Substitutions in an antibody Fv directed at a RelE/ParE family toxin

The starting design is an antibody Fv whose heavy chain (HC) lies against a strand and neighbouring helices of its target, while its light chain (LC) meets nearby loops. The target is a RelE/ParE family toxin from a type II toxin-antitoxin system of Actinomycetota. All structures and binding outcomes described here are computed rather than measured.

Target sequence: MTGDGDPYLLAITPTARRQLTDHLPEAVAAAAHEFITGPLPDNPHRVGKRLRPPLEDRHSARRGTYRVVYRIDDETRTVTVLDIAHRRDAYRTRGWS

Starting design: VH: QVQLQESGPGLVKPSETLSLTCTVSGFDISDYFLHWVRQAPGKGLEWLGVIGALDSKKYNTPFTSRLTISVDTSKNQFSLKLSSVTAADTAVYYCARAEDGALAHWGQGTLVTVSS VL: EIVLTQSPDFQSVTPKEKVTITCRASQSVSKHLHWYQQKPDQSPKLLIKHASTLISGIPSRFSGSGSGTDFTLTINSLEAEDAATYYCQQSFGYTDTFGQGTKLEIK

Predicted structure:
């Protein structure tokens, strides 16, 4: 069985990777990076909440001005970061995406 | 077309550090799990470790104190360093790209001999 | 660590015959079990992923089955080019592991 403290491996979608490198404000991207590389893989079940159907295969972790949407695979011990949303910018760009 | 190729010195002295680079083409290494596997002459395959997104990694247990896997996204390369080598580390070293946990694409392998 | 034990270690086989290779895991790996073929002086080649999914370009005489701890690779009508060493690999646990290999020779 899994050992306590063994972090999950990370995968990241091209969309979320571009959000970290190109689209988020620098301070938000740095904070998201620290969360995604530390707390998230250390305990992905505890740092966020499962989304409601039909998206219950996903979790969301709210971190102040941003949130991280991710998927957990406990069989392979992998967390996949699907999306990173910044609350203020998300409201201004969501109309057309 | 997906390609991976291992490179590095073929001969390493005991107690020194074995250092290899895998150069890839046809894909962005930031998007995949990338593995190192080795095979001692006449022996089976031995999994060494994997690197994923944002420098996340796992190492095979006997190697956790000696092995470092790293990535250089600007060069589309990832690397292996194995410290304090002995003759038992003589092997062909392969890099590979995983698809859903299965190692679908392999480099051609490079032999590293540990000898005085 | 999840140990994969293959059987047999070695088999000499007549062409056109059916060959069965087994892989037993020390604990359940669900369907995260994959099969490889390796010919002398070549890199391993993925044949089957996730226990039973045949990789594009692999001949249909190869098939895989199993789940949990017991897995089988089958070659339904062996051809001379199938002489090789075969490995199973699991990607379920914290670390991956390979079976010890099964060498097939042609009589």
């Amino acid at each position: 069985m899994t050992g306590d403290g063994d972090p999950y491996l990370l995968a990241i979608t091209p969309t979320a990777r571009r959000q970290l490198t190109d689209h988020l404000p620098e301070a938000v991207a740095a904070a998201a990076h620290e969360f995604i590389t530390g707390p998230l893989p250390d305990n992905p079940h505890r740092v966020g909440k499962r989304l409601r159907p039909p998206l219950e295969d996903r979790h969301s972790a709210r971190r102040g001005t941003y949130r991280v949407v991710y998927r957990i695979d406990d069989e392979t011990r992998t967390v996949t970061v699907l999306d990173i949303a910044h609350r203020r910018d998300a409201y201004r760009t969501r109309g057309w995406s | 077309q997906v390609q991976l190729q291992e490179s590095g010195p073929g001969l390493v002295k005991p107690s020194e550090t074995l250092s290899l680079t895998c150069t890839v083409s046809g894909f962005d290494i930031s998007d995949y799990f990338l593995h190192w596997v080795r095979q001692a002459p006449g022996k089976g395959l031995e999994w060494l470790g994997v690197i994923g997104a944002l420098d996340s990694k796992k190492y095979n247990t006997p190697f956790t104190s000696r092995l470092t896997i790293s990535v250089d996204t600007s060069k589309n390369q990832f690397s292996l360093k194995l410290s304090s080598v002995t003759a038992a580390d003589t092997a062909v070293y392969y890099c590979a790209r995983a698809e859903d946990g299965a190692l679908a694409h392999w480099g051609q392998g490079t032999l590293v001999t540990v000898s005085s | 660590e999840i140990v994969l034990t293959q059987s047999p270690d070695f088999q000499s086989v007549t062409p056109k015959e059916k060959v069965t290779i087994t892989c037993r895991a020390s604990q359940s790996v669900s369907k995260h079990l994959h099969w490889y073929q390796q010919k002398p002086d070549q890199s391993p080649k993925l044949l089957i992923k996730h226990a039973s999914t045949l990789i594009s370009g692999i001949p249909s005489r190869f098939s895989g089955s199993g789940s949990g701890t017991d897995f089988t690779l089958t070659i339904n009508s062996l051809e001379a080019e199938d002489a090789a060493t075969y490995y199973c690999q699991q990607s379920f646990g914290y670390t991956d592991t390979f079976g010890q290999g099964t060498k097939l020779e042609i009589k």

Numbering is sequential along each chain, and binder residues are marked HC or LC. HC F33, V50, A53, S56 and K58 cover the target strand from L9 to I12, with HC A53 and S56 hydrogen bonding to the backbone of target L10. HC L54 rests against the helices, and HC D28 and D31 form salt bridges with target R17. LC S30, H32 and F92 gather around target E75, while LC Y94 lies against target D6.

1. With A changed to V at HC position 53, the predicted interaction is severely undermined. The alanine fits against target L10, A11 and I12 while its backbone bonds to that of L10, whereas the mutant cannot be placed reliably on the target. Where two backbones approach so closely, there is probably no room for a branched side chain.

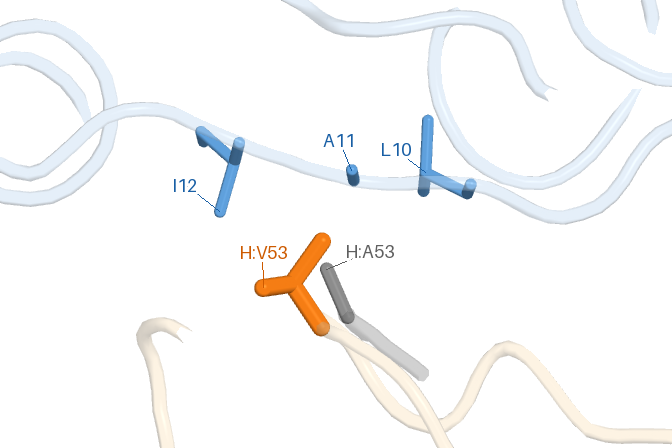
A to V at HC position 53 beside target L10, A11 and I12, with the old side chain in gray, the new one in orange and target residues in blue. Each close-up shows one of several predicted models, with close polar atoms joined by dashes; the text goes by what most predictions agree on, which may be fewer bonds.

2. The mutant with K to M at HC position 58 has a far lower predicted affinity than the starting design. The lysine lies against target L9, close to the like charge of target R77. Methionine should relieve any repulsion, yet no dependable binding arrangement emerges, suggesting that the polar end of lysine matters.

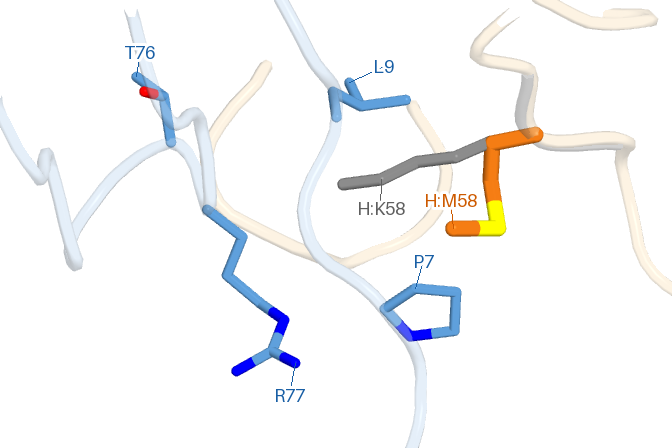
K to M at HC position 58, with target P7, L9, T76 and R77.

3. For L to F at HC position 54, the modelled interface is likely about as good as that of the starting design, which is retained. Leucine touches target L20, I36 and T37, and the ring additionally reaches L10, I12 and H33. This largely hydrophobic patch appears to accept extra bulk without rewarding it.

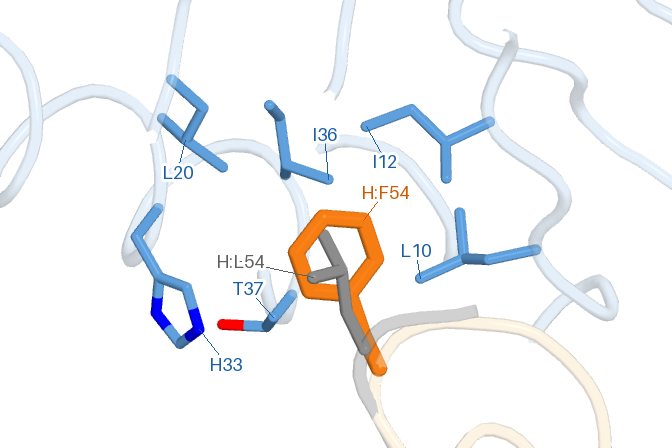
L to F at HC position 54, with target L10, I12, L20, H33, I36 and T37.

4. Set against the starting design, the mutant combining A to L at HC position 53 with L to W at HC position 54 ranks far lower for predicted binding. The original pair spans the target's strand and helices, but the larger pair yields no convincing complex. Crowding at HC position 53 would agree with the valine result, although tryptophan may also contribute.

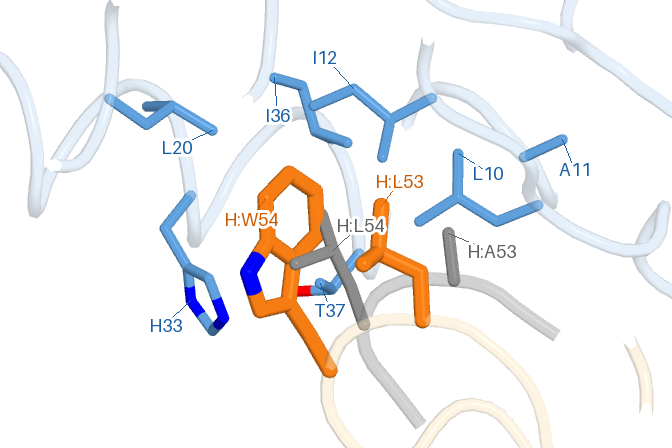
A to L at HC position 53 and L to W at HC position 54, with target residues including L10, A11, I12 and L20.

5. Owing to S to Q at HC position 30, the predicted interaction is reinforced, and this mutant becomes the best design so far. Both serine and glutamine rest against target R17, so the contacts do not explain the gain. The longer polar side chain may simply fit the arginine better.

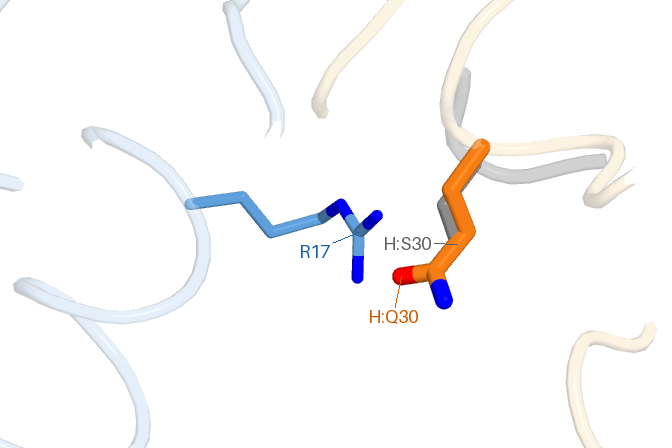
S to Q at HC position 30, with target R17.

6. With D to S at HC position 28 and H to N at LC position 32, computed affinity seems about the same as that of the best design so far, and neither substitution is kept. Serine gives up the salt bridge to target R17, while asparagine preserves the hydrogen bond to target E75 but not the packing. The lost bridge may be dispensable because HC D31 also pairs with that arginine.

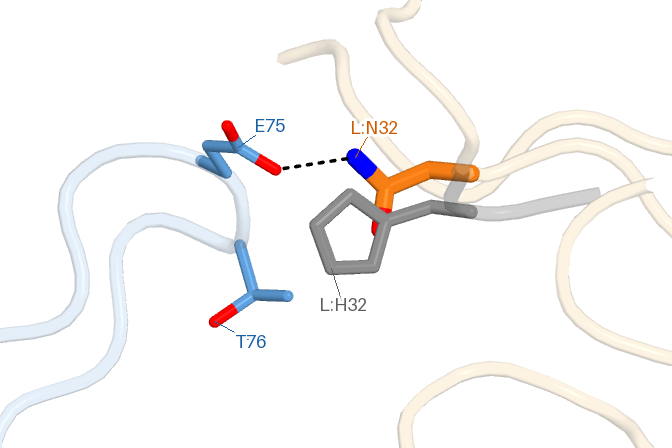
H to N at LC position 32, with target E75 and T76.

7. H to R at LC position 32 gives a modelled interface likely on a par with the best design so far, so histidine stays. Histidine hydrogen bonds to target E75, whereas arginine settles against target T76 and forms no salt bridge. Placing a positive charge near an acid evidently does not ensure that they pair.

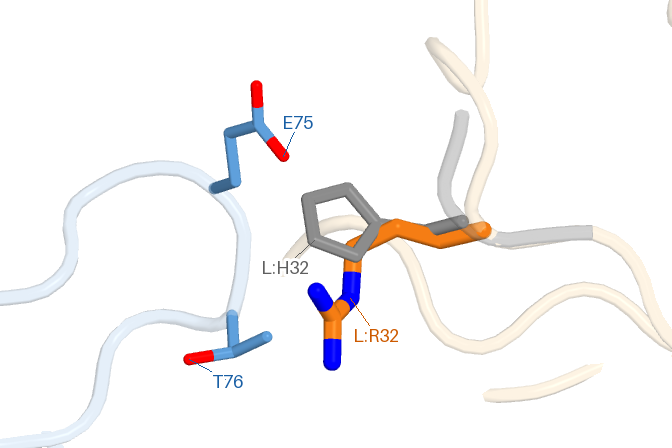
H to R at LC position 32, with target E75 and T76.

8. Compared with the best design so far, the mutant with K to V at HC position 58 ranks far lower for predicted binding. Lysine contacts target L9, but with valine the antibody finds no well-defined position. Taken with the methionine result, this suggests that hydrophobic character alone is insufficient here.

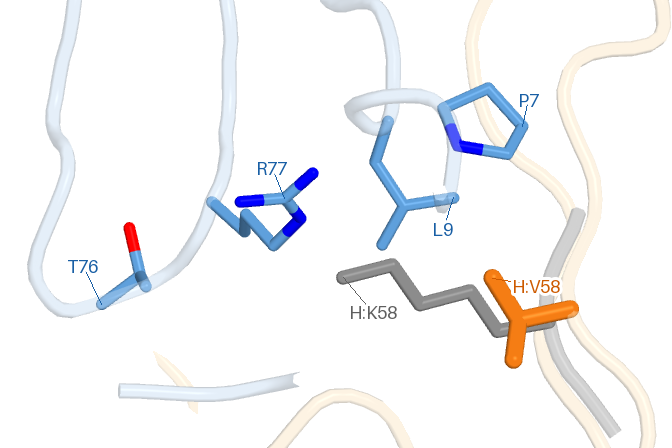
K to V at HC position 58, with target P7, L9, T76 and R77.

9. Following F to E at HC position 33 and F to R at LC position 92, the predicted interaction is greatly weakened. The HC ring covers target L9, L10, A11 and T78, and the LC ring lies against target E75; without them, the bound arrangement is uncertain. Burying a carboxylate against the hydrophobic strand is a plausible cause, but neither substitution is tested alone.

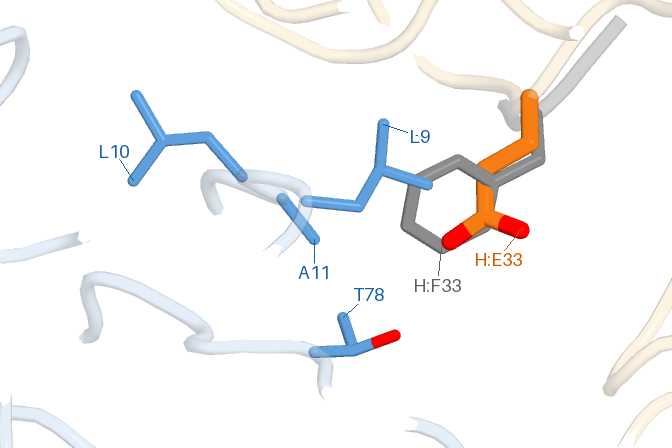
F to E at HC position 33, with target L9, L10, A11 and T78.

10. The mutant with T to R at LC position 95 shows a higher predicted affinity than the best design so far, and replaces it. Threonine makes no lasting contact with the target, whereas arginine forms a salt bridge with target D6. Its length and charge probably account for the gain by bringing this loop acid within reach.

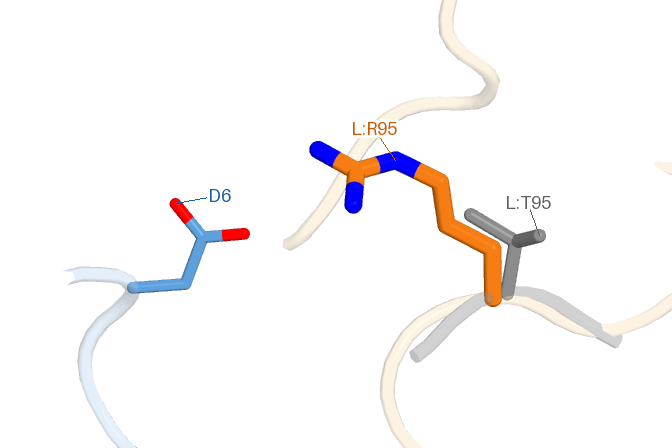
T to R at LC position 95, with target D6.

11. For K to H at HC position 58 together with Y to S at LC position 94, the modelled interface is likely better than that of the best design so far, and both are carried forward. By this stage the lysine hydrogen bonds to the backbone of target P7 and touches target L9; histidine does both and also packs against P7. The tyrosine contacts target G3, D6 and R77, hydrogen bonding to R77 and the G3 backbone, while serine only grazes D6, P7 and R77. Closer HC packing may outweigh these losses, but neither substitution can be credited separately.

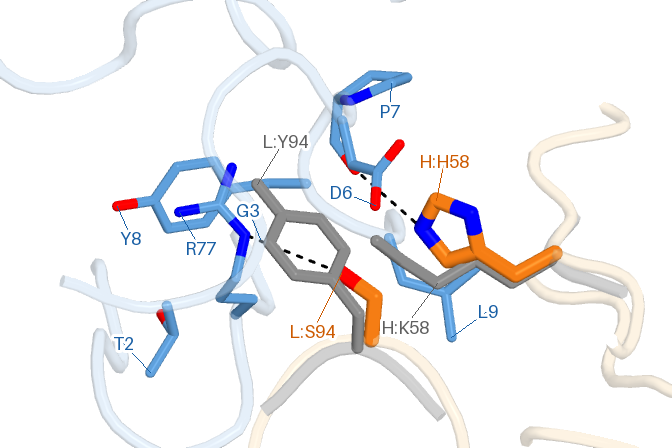
K to H at HC position 58 and Y to S at LC position 94, with target residues including G3, D6, P7, L9 and R77.

12. Benchmarked against the best design so far, the mutant with D to E at HC position 31 ranks about equally for predicted binding and is not retained. Either acid forms a salt bridge with target R17, whose flexible side chain presumably accommodates the extra methylene.

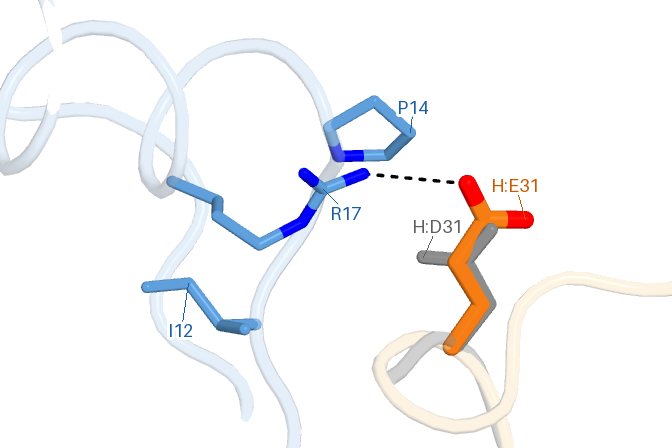
D to E at HC position 31, with target I12, P14 and R17.

13. Due to V to F at HC position 50, the predicted interaction is sharply undermined. Valine sits against target L9, while the mutant has no trustworthy placement. Several HC side chains already surround that leucine, probably leaving too little space for a phenyl ring.

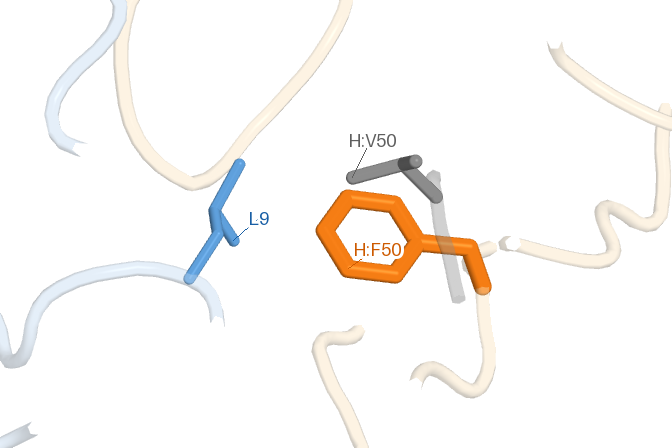
V to F at HC position 50, with target L9.

14. With F to M at LC position 92, expected affinity appears much the same as that of the best design so far, and phenylalanine remains. Methionine keeps the contact with target E75 and loses that with target T2, implying that neither the ring nor the T2 contact is essential.

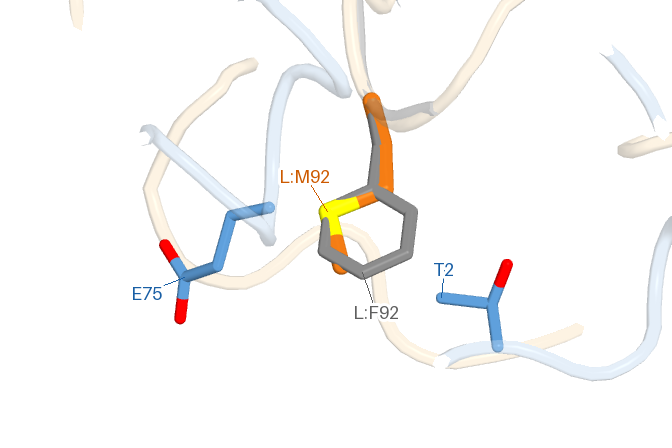
F to M at LC position 92, with target T2 and E75.

15. H to D at HC position 58 gives a modelled interface likely far worse than that of the best design so far. Aspartate loses both the hydrogen bond and the packing with target P7 and only brushes target L9, and a new contact between LC S94 and that leucine does not compensate. Like methionine and valine, but unlike lysine and histidine, aspartate lacks a side-chain donor for a backbone carbonyl, which may explain the pattern.

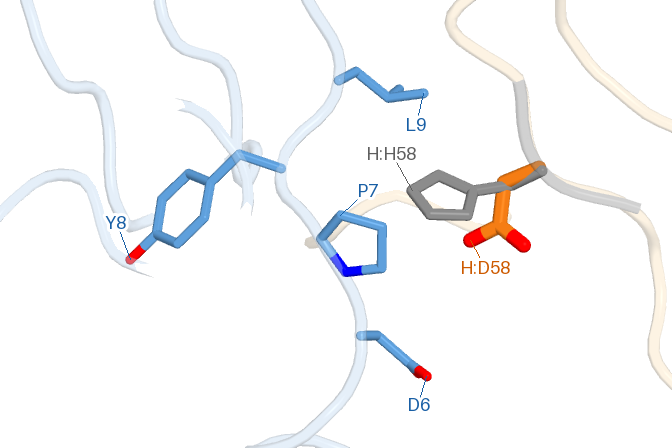
H to D at HC position 58, with target D6, P7, Y8 and L9.

The best design overall is mutant 11, which ranks far above the starting design for predicted binding and has a confidently modelled interface. It carries S to Q at HC position 30, K to H at HC position 58, Y to S at LC position 94 and T to R at LC position 95.

Final design: VH: QVQLQESGPGLVKPSETLSLTCTVSGFDIQDYFLHWVRQAPGKGLEWLGVIGALDSKHYNTPFTSRLTISVDTSKNQFSLKLSSVTAADTAVYYCARAEDGALAHWGQGTLVTVSS VL: EIVLTQSPDFQSVTPKEKVTITCRASQSVSKHLHWYQQKPDQSPKLLIKHASTLISGIPSRFSGSGSGTDFTLTINSLEAEDAATYYCQQSFGSRDTFGQGTKLEIK

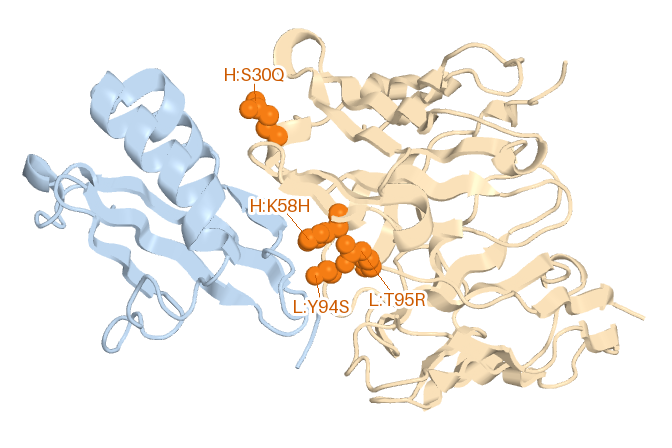
The whole final complex, with the target in pale blue, the binder in pale orange and side chains that differ from the start as orange spheres.

The predictions favor a binder that fits closely over the target strand from L9 to I12. This means a small alanine at HC position 53, a compact valine at HC position 50 and probably a hydrophobic ring at HC position 33, with the hydrogen bonds to the backbone of target L10 preserved. At HC position 58 they favor a donor able to reach the backbone of target P7, with histidine ranking best when accompanied by LC S94.

Around this core, they favor arginine at LC position 95 opposite target D6, and glutamine at HC position 30 beside target R17, where either acid serves at HC position 31. HC positions 28 and 54 and LC positions 32 and 92 tolerate some variation. The changes to avoid are added bulk at HC positions 50 and 53, nonpolar or acidic side chains at HC position 58 and, less certainly, a negative charge at HC position 33.